User: The target is a sialate O-acetylesterase domain-containing protein from the PVC group: MMARFQIALKALELGGHTPVVRGLLWMQGEQDSKRQESAASYAANLKYLRDRVVSDLGLQELPLVFGQVLPYSEAKPRFVARDVIRAQMAAADQGSGAPESIKRARMVSTDGFGLHADTVHYNADGQWQLGVSMACAMQELRQMKR

The starting antibody Fv is: VH: QVQLQQPGTDLVKPGASVKLSCKASGYFSISYYAHWVKQRPGQGLEWIGNIKPFNGYINQNEKFKNKATLTVDKSSSTAYMHLSSLTSEDSAVYYCAIGLPLAQYWGQGTTLTVSS VL: DIVMTQSQKFMSTSVGDRVSVTCKASQNVGNAVAWYQQKPGQSPKALIYSASNRLSGVPDRFTGSGSGTDFTLTISDVQSEDLTEYFCEQNLNNLSTFGGGTKLEIK

The predicted pose of the binder on its target:
């Protein structure tokens, strides 16, 4: 992922542009909901991910917006640590009041977003809601002083 | 810091309706849930429901589905709870709270008195 | 509906003691339990989330434990300001239920 991103940044520079990395959008965690240990450490792992991107790109800061995985569903019963990871994702939000909170990070709740009949994949309305919600959250983080 | 402003008291007659308000200020996200909690004098806490301001998504205690209606006005950062067909059983302090979904920031509560 | 039962309405204790407040869920809620403190005339204050995780600023004498159906809030070295009321709450799948509360009183 990072190597391809750095190649793209270099191509923009060679084309006469000055690229600026303004934020990180993250929508992952379904695999972590399958294991108790991965779910329980998710906030720490998410902070490490952002710190690594900051270091690899030489940034001063990087606002992070990330989506919460869906609640438990009978269509996906083997995601046994889902309540644990959802709580960890909420704790990672900068306004959570938890020790795991991450500065300049905002969780997006996806509860109630439109889903396909499989109850696992967002439908067109759900994908729009996700995009709008992530944009609003990023705007909130950018309006707050670093 | 998030602050929640609720009117301190309201006095209403039996059979009437009331709309309680909870105005948020400070740093918060429209993805936070706004919760409503009832507490009768000398009694415990009773969760009524919550609403997510972004899309109006509601989770509600079935006990209150015919009593309380939850709404939000995103432009004013204000959550509302409409209580209908008031009786003396509805006399209580009503708290609003917000969080993800842990109710972490609380208002000071509105004391509702239903009296003839 | 998930019922949360705090079987002791009142508990007597002394400053410096160790006291445990219990809460029982009517069905398995995993670790989706929070604990709240409420002083007279005040709004509730969250202490513990996910059964055992302290919120920032909560003294480490407060310890949450349990999973599934049986949960405990333990206060070691009780201070005078701790002699107030405590509520458990399950919040599995964004549906919340409070326990009936337990009030700690001076012996």

Where do they meet?

Expert: The heavy chain covers the target's strand and loop from Arg106 to Phe113, plus helical residues from Gln129 to Met144. The light chain mainly meets Ala91 and the loop around Gly97 to Glu100. Antibody residues carry H: or L:, target residues have no prefix, and numbering is sequential along each chain. All structures and effects on binding here are computed, not measured.

User: What does H:Ser29→Asn do?

Expert: Predicted affinity is essentially unchanged. This CDR-H1 position still rests against Arg106 but loses its hydrogen bond to Glu140. H:Tyr32 loses its bonds to Asp93 and Arg106, while H:Ser31 gains one to the Ser109 backbone, perhaps compensating. The starting design remains the current lead.

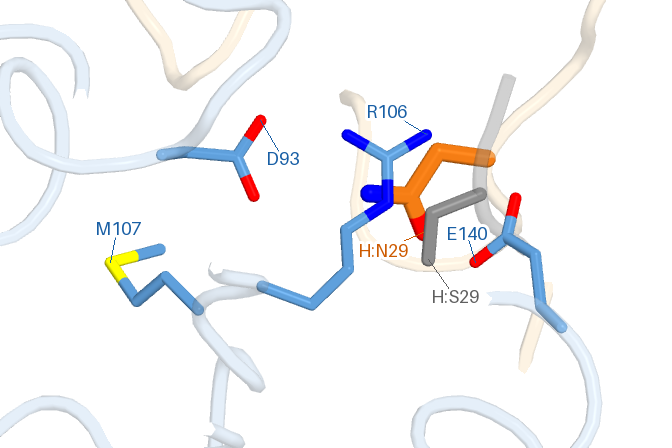
H:Ser29→Asn, with the old side chain gray, the new one orange, and target residues including Arg106 and Glu140 blue. Here and below, any dashes link polar atoms that lie close in one sampled model; the description keeps to bonds found in a majority of the models.

User: And H:Tyr57→Val/L:Leu92→Ala?

Expert: This candidate brings a large predicted loss. Originally, the CDR-H2 tyrosine lies against Asp111 and Gly112, and the CDR-L3 leucine grazes Asp83. Smaller side chains may leave gaps, but no reliable pose emerges, and neither change can be singled out.

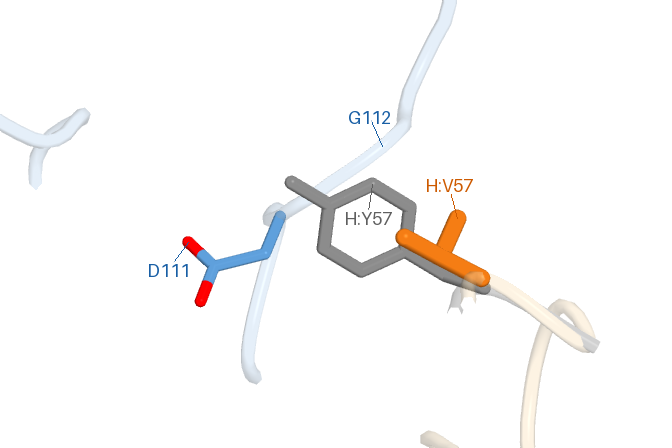
H:Tyr57→Val overlaid on the earlier pose, beside Asp111 and Gly112.

User: What about L:Tyr49→Arg?

Expert: Predicted affinity decreases sharply. This framework tyrosine covers Ala91 and Ala98 and hydrogen-bonds to Glu100. Arginine could in principle pair with the glutamate, but probably cannot replace a flat ring against those alanines. The candidate's placement is uncertain.

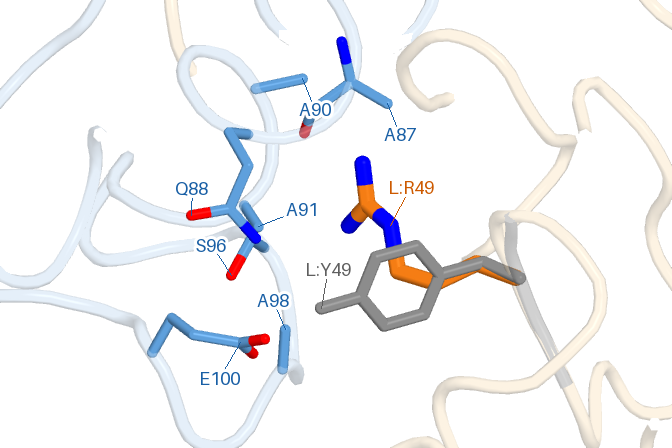
L:Tyr49→Arg overlaid on the earlier pose, near Ala91, Ala98 and Glu100.

User: How does L:Ser50→Lys fare?

Expert: The predicted loss is large. The CDR-L2 serine only brushes Ala87, so its contacts explain little. A long, charged side chain may not fit here, though there is no dependable pose to confirm that.

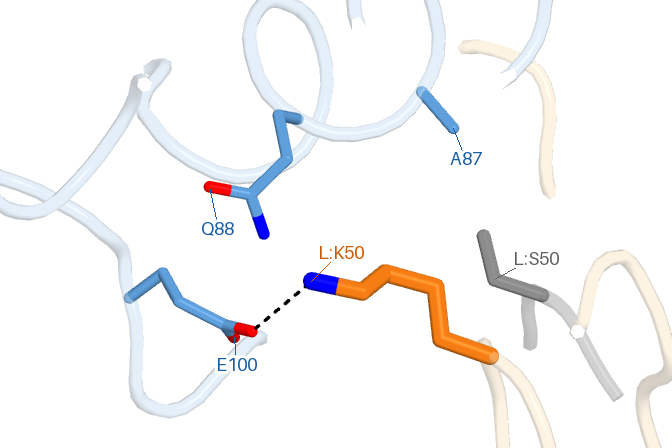
L:Ser50→Lys with Ala87, Gln88 and Glu100.

User: And H:Asn55→Thr?

Expert: Predicted affinity holds steady. The CDR-H2 asparagine skims Asp111, Gly112, Phe113 and Gln129, whereas the similarly small threonine skims only Phe113. CDR-H1 trades bonds to Asp93, Arg106 and Glu140 for contacts with Met107, Val108 and Ser133. The change is not kept.

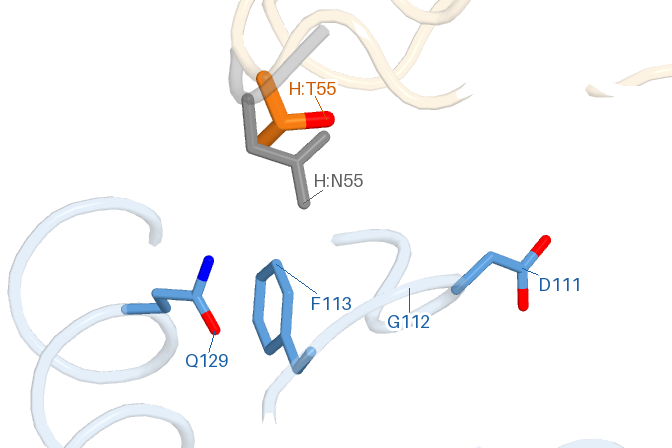
H:Asn55→Thr with Asp111, Gly112, Phe113 and Gln129.

User: What happens with H:Tyr32→Gln/L:Ser50→Phe?

Expert: Predicted affinity decreases. Glutamine loses the tyrosine's bonds to Asp93 and Arg106 and finds no lasting partner. Phenylalanine reaches Val84 and Ala87, but H:Leu100 leaves Met107. Earlier candidates lose those tyrosine bonds harmlessly, so the missing ring or the added light-chain bulk may matter more.

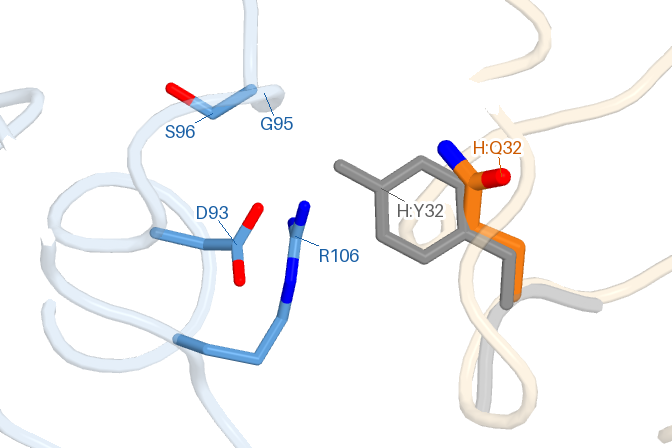
H:Tyr32→Gln with Asp93, Gly95, Ser96 and Arg106.

User: What about H:Phe54→Pro?

Expert: There is no clear predicted gain or loss. The CDR-H2 phenylalanine nestles against Phe113, Gln129, Val132 and Ser133, while proline makes no stable contact. New H:Ser31 bonds to the Met107 and Ser109 backbones may offset that. The starting design is still the current lead.

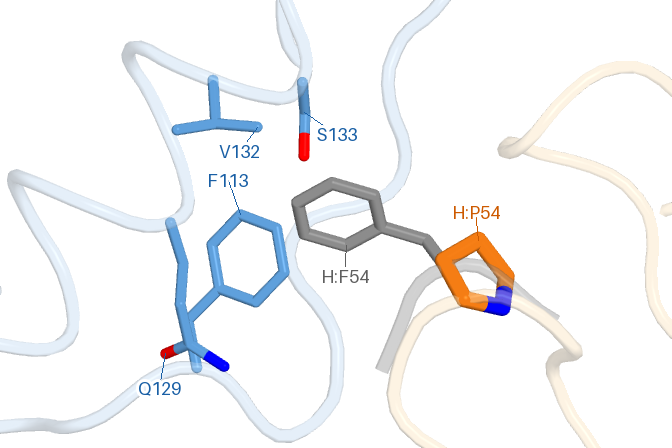
H:Phe54→Pro with Phe113, Gln129, Val132 and Ser133.

User: And H:Asn55→Tyr?

Expert: Predicted affinity decreases steeply, and the complex cannot be modelled with confidence. Since asparagine and threonine are both accommodated beside Phe113, the larger ring probably crowds this spot.

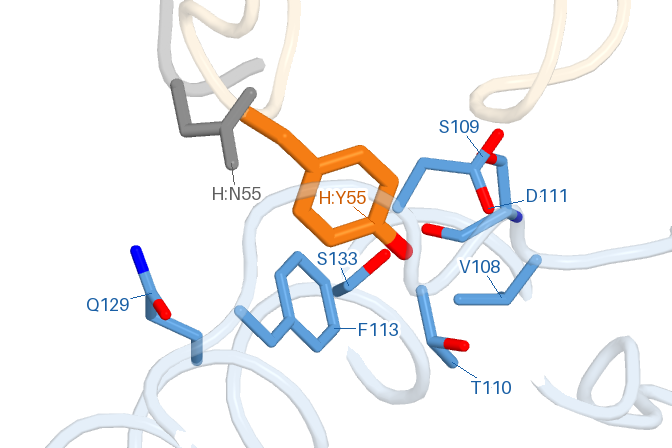
H:Asn55→Tyr overlaid on the earlier pose, near Asp111, Phe113 and Gln129.

User: What does H:Pro101→Gln do?

Expert: It gives a predicted gain and becomes the current lead. The CDR-H3 proline has no consistent partner, whereas glutamine reaches Ala87 on a helix. Its length, or a freer backbone, may help. CDR-H1 also exchanges bonds from H:Ser29 and H:Tyr32 for H:Ser31 contacts along Met107 to Ser109, though neutral candidates show similar shifts.

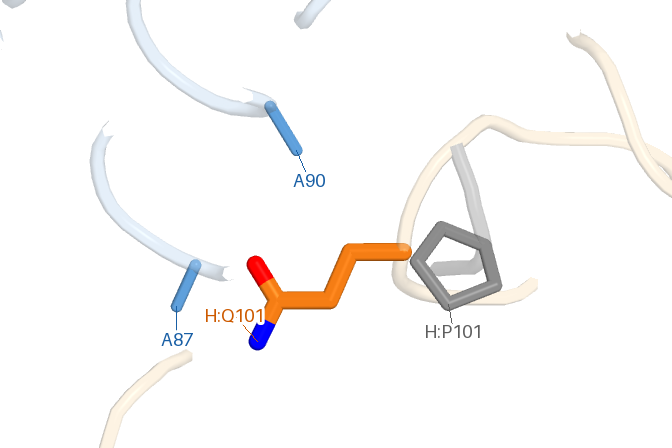
H:Pro101→Gln with Ala87 and Ala90.

User: How about H:Ser29→Ile/H:Tyr57→Lys on that background?

Expert: A large predicted loss follows. Isoleucine still meets Arg106, and lysine still meets Asp111 and Gly112, so the local contacts do not explain it. Elsewhere, H:Tyr32 regains its bonds, but H:Lys52 stops resting against Ser109 and L:Asn93 loses its bond to Asp83. Either change could be responsible.

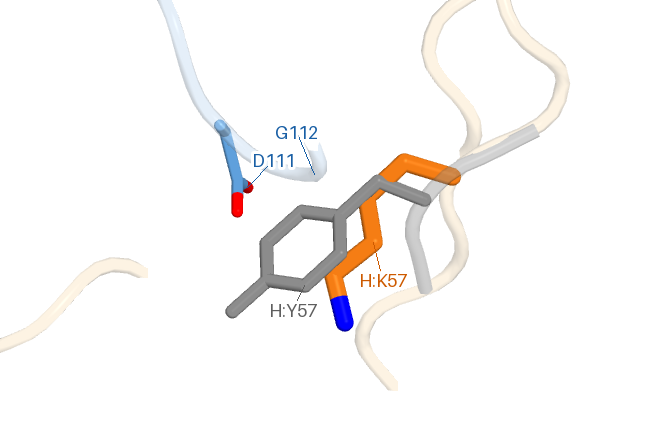
H:Tyr57→Lys with Asp111 and Gly112.

User: And H:Tyr27→Arg/H:Phe28→Asn?

Expert: Predicted affinity decreases greatly, leaving no trustworthy pose. In the current lead, H:Tyr27 hydrogen-bonds to Gln94 and Arg106 and lies against Arg106 and Met144, while H:Phe28 just reaches Glu140. Arginine may repel Arg106, and removing both rings may unsettle CDR-H1.

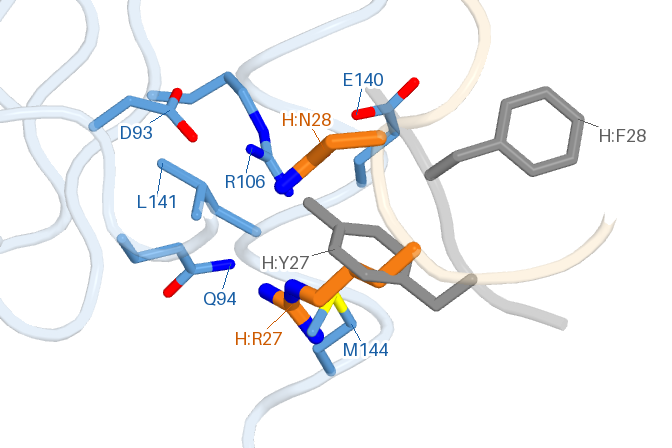
H:Tyr27→Arg/H:Phe28→Asn overlaid on the earlier pose, near Gln94, Arg106, Glu140 and Met144.

User: What happens with H:Ile30→His/L:Asn53→Arg?

Expert: Predicted affinity increases, and both changes join H:Gln101 in the current lead. Where isoleucine simply touches Ser133, histidine hydrogen-bonds to Ser133 and Glu140 and fits against Cys136 and Ala137. In CDR-L2, asparagine hardly reaches Gln88 and Glu100, but arginine forms a salt bridge with Glu100 and bonds to the Ala40 backbone. A polar ring plausibly suits the partly polar helix, and a long cation the acidic loop residue, but their contributions cannot be separated.

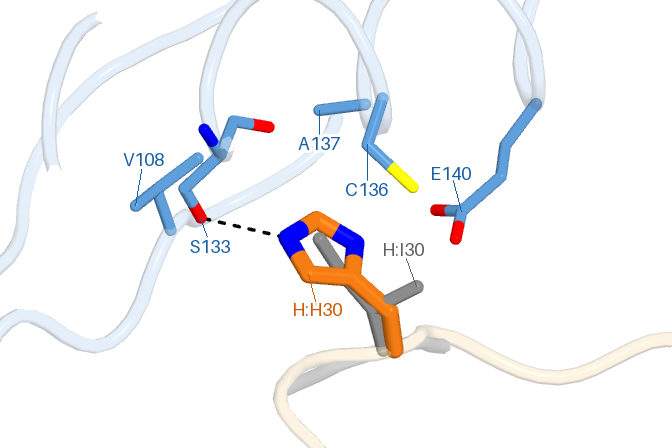
H:Ile30→His with Ser133, Cys136, Ala137 and Glu140.

User: What about H:Tyr105→Arg?

Expert: Predicted affinity stays level, so the current lead stands. This CDR-H3 tyrosine now only grazes Gly95, and arginine finds no regular contact, suggesting little is at stake here.

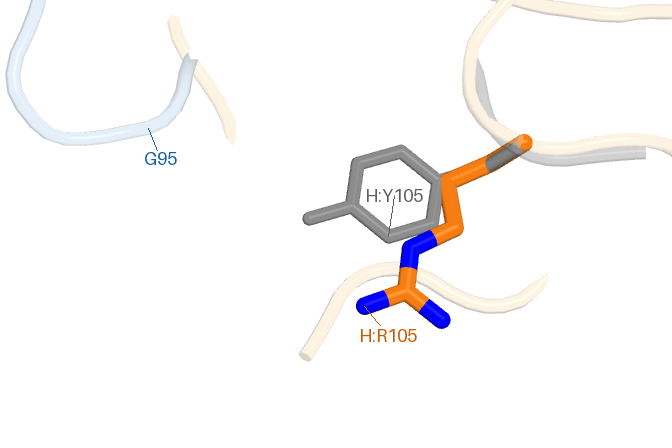
H:Tyr105→Arg beside Gly95.

User: And H:Lys52→Leu/H:Gln104→Thr?

Expert: The result is a large predicted loss, with no convincing pose. The lysine hydrogen-bonds to Ser109 and the Asp111 backbone, and the glutamine to the Gly95 and Ser96 backbones. Leucine's side chain cannot form such bonds, and threonine may be too short, so either could contribute.

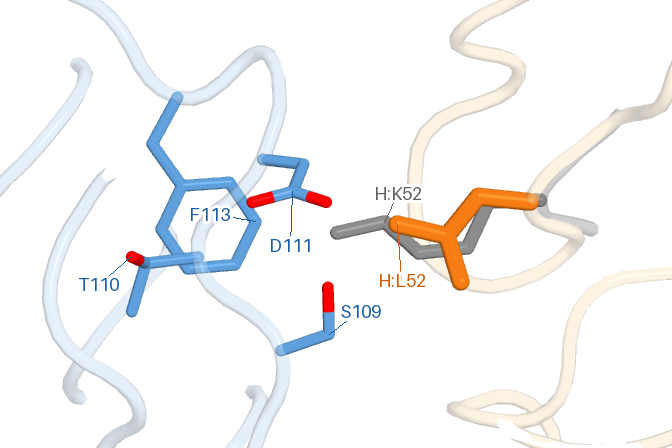
H:Lys52→Leu overlaid on the earlier pose, near Ser109, Thr110 and Asp111.

User: How does L:Arg54→Lys/L:Leu92→Ile fare?

Expert: Predicted affinity is about the same, and neither change is kept. Lysine brushes Pro99 as arginine does, and isoleucine preserves leucine's contact with Asp83, consistent with their similar chemistry. L:Asn93 picks up Tyr72 without evident benefit.

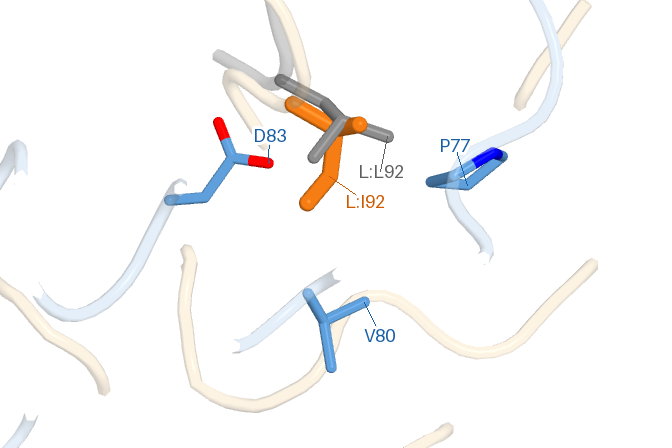
L:Leu92→Ile with Pro77, Val80 and Asp83.

User: Which design is best overall?

Expert: H:Ile30→His/H:Pro101→Gln/L:Asn53→Arg, which has a large predicted gain over the start and a confidently modelled interface. Its sequence is: VH: QVQLQQPGTDLVKPGASVKLSCKASGYFSHSYYAHWVKQRPGQGLEWIGNIKPFNGYINQNEKFKNKATLTVDKSSSTAYMHLSSLTSEDSAVYYCAIGLQLAQYWGQGTTLTVSS VL: DIVMTQSQKFMSTSVGDRVSVTCKASQNVGNAVAWYQQKPGQSPKALIYSASRRLSGVPDRFTGSGSGTDFTLTISDVQSEDLTEYFCEQNLNNLSTFGGGTKLEIK

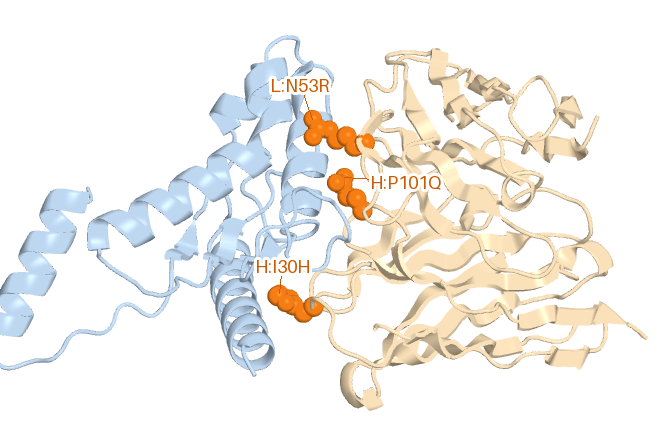
The final complex, with the target pale blue, the binder pale orange and the changed side chains as orange spheres.

User: What does this target want from a binder?

Expert: The predictions favor polar side chains with enough reach: glutamine at H:101 against Ala87 and, as a pair, histidine at H:30 between Ser133 and Glu140 with arginine at L:53 beside Glu100. They also favor keeping the L:Tyr49 ring over Ala91 and Ala98. The rings of H:Tyr27 and H:Tyr57 and the hydrogen-bond donors H:Lys52 and H:Gln104 look worth preserving, though that evidence comes from paired changes. H:Tyr33 and L:Asn94 bond to Asp111, and H:Leu100 covers Met107, but these are untested.

The predictions disfavor lysine and possibly other large residues at L:50, tyrosine at H:55, and arginine at L:49. A nearby acidic residue alone is not enough reason to add a positive charge.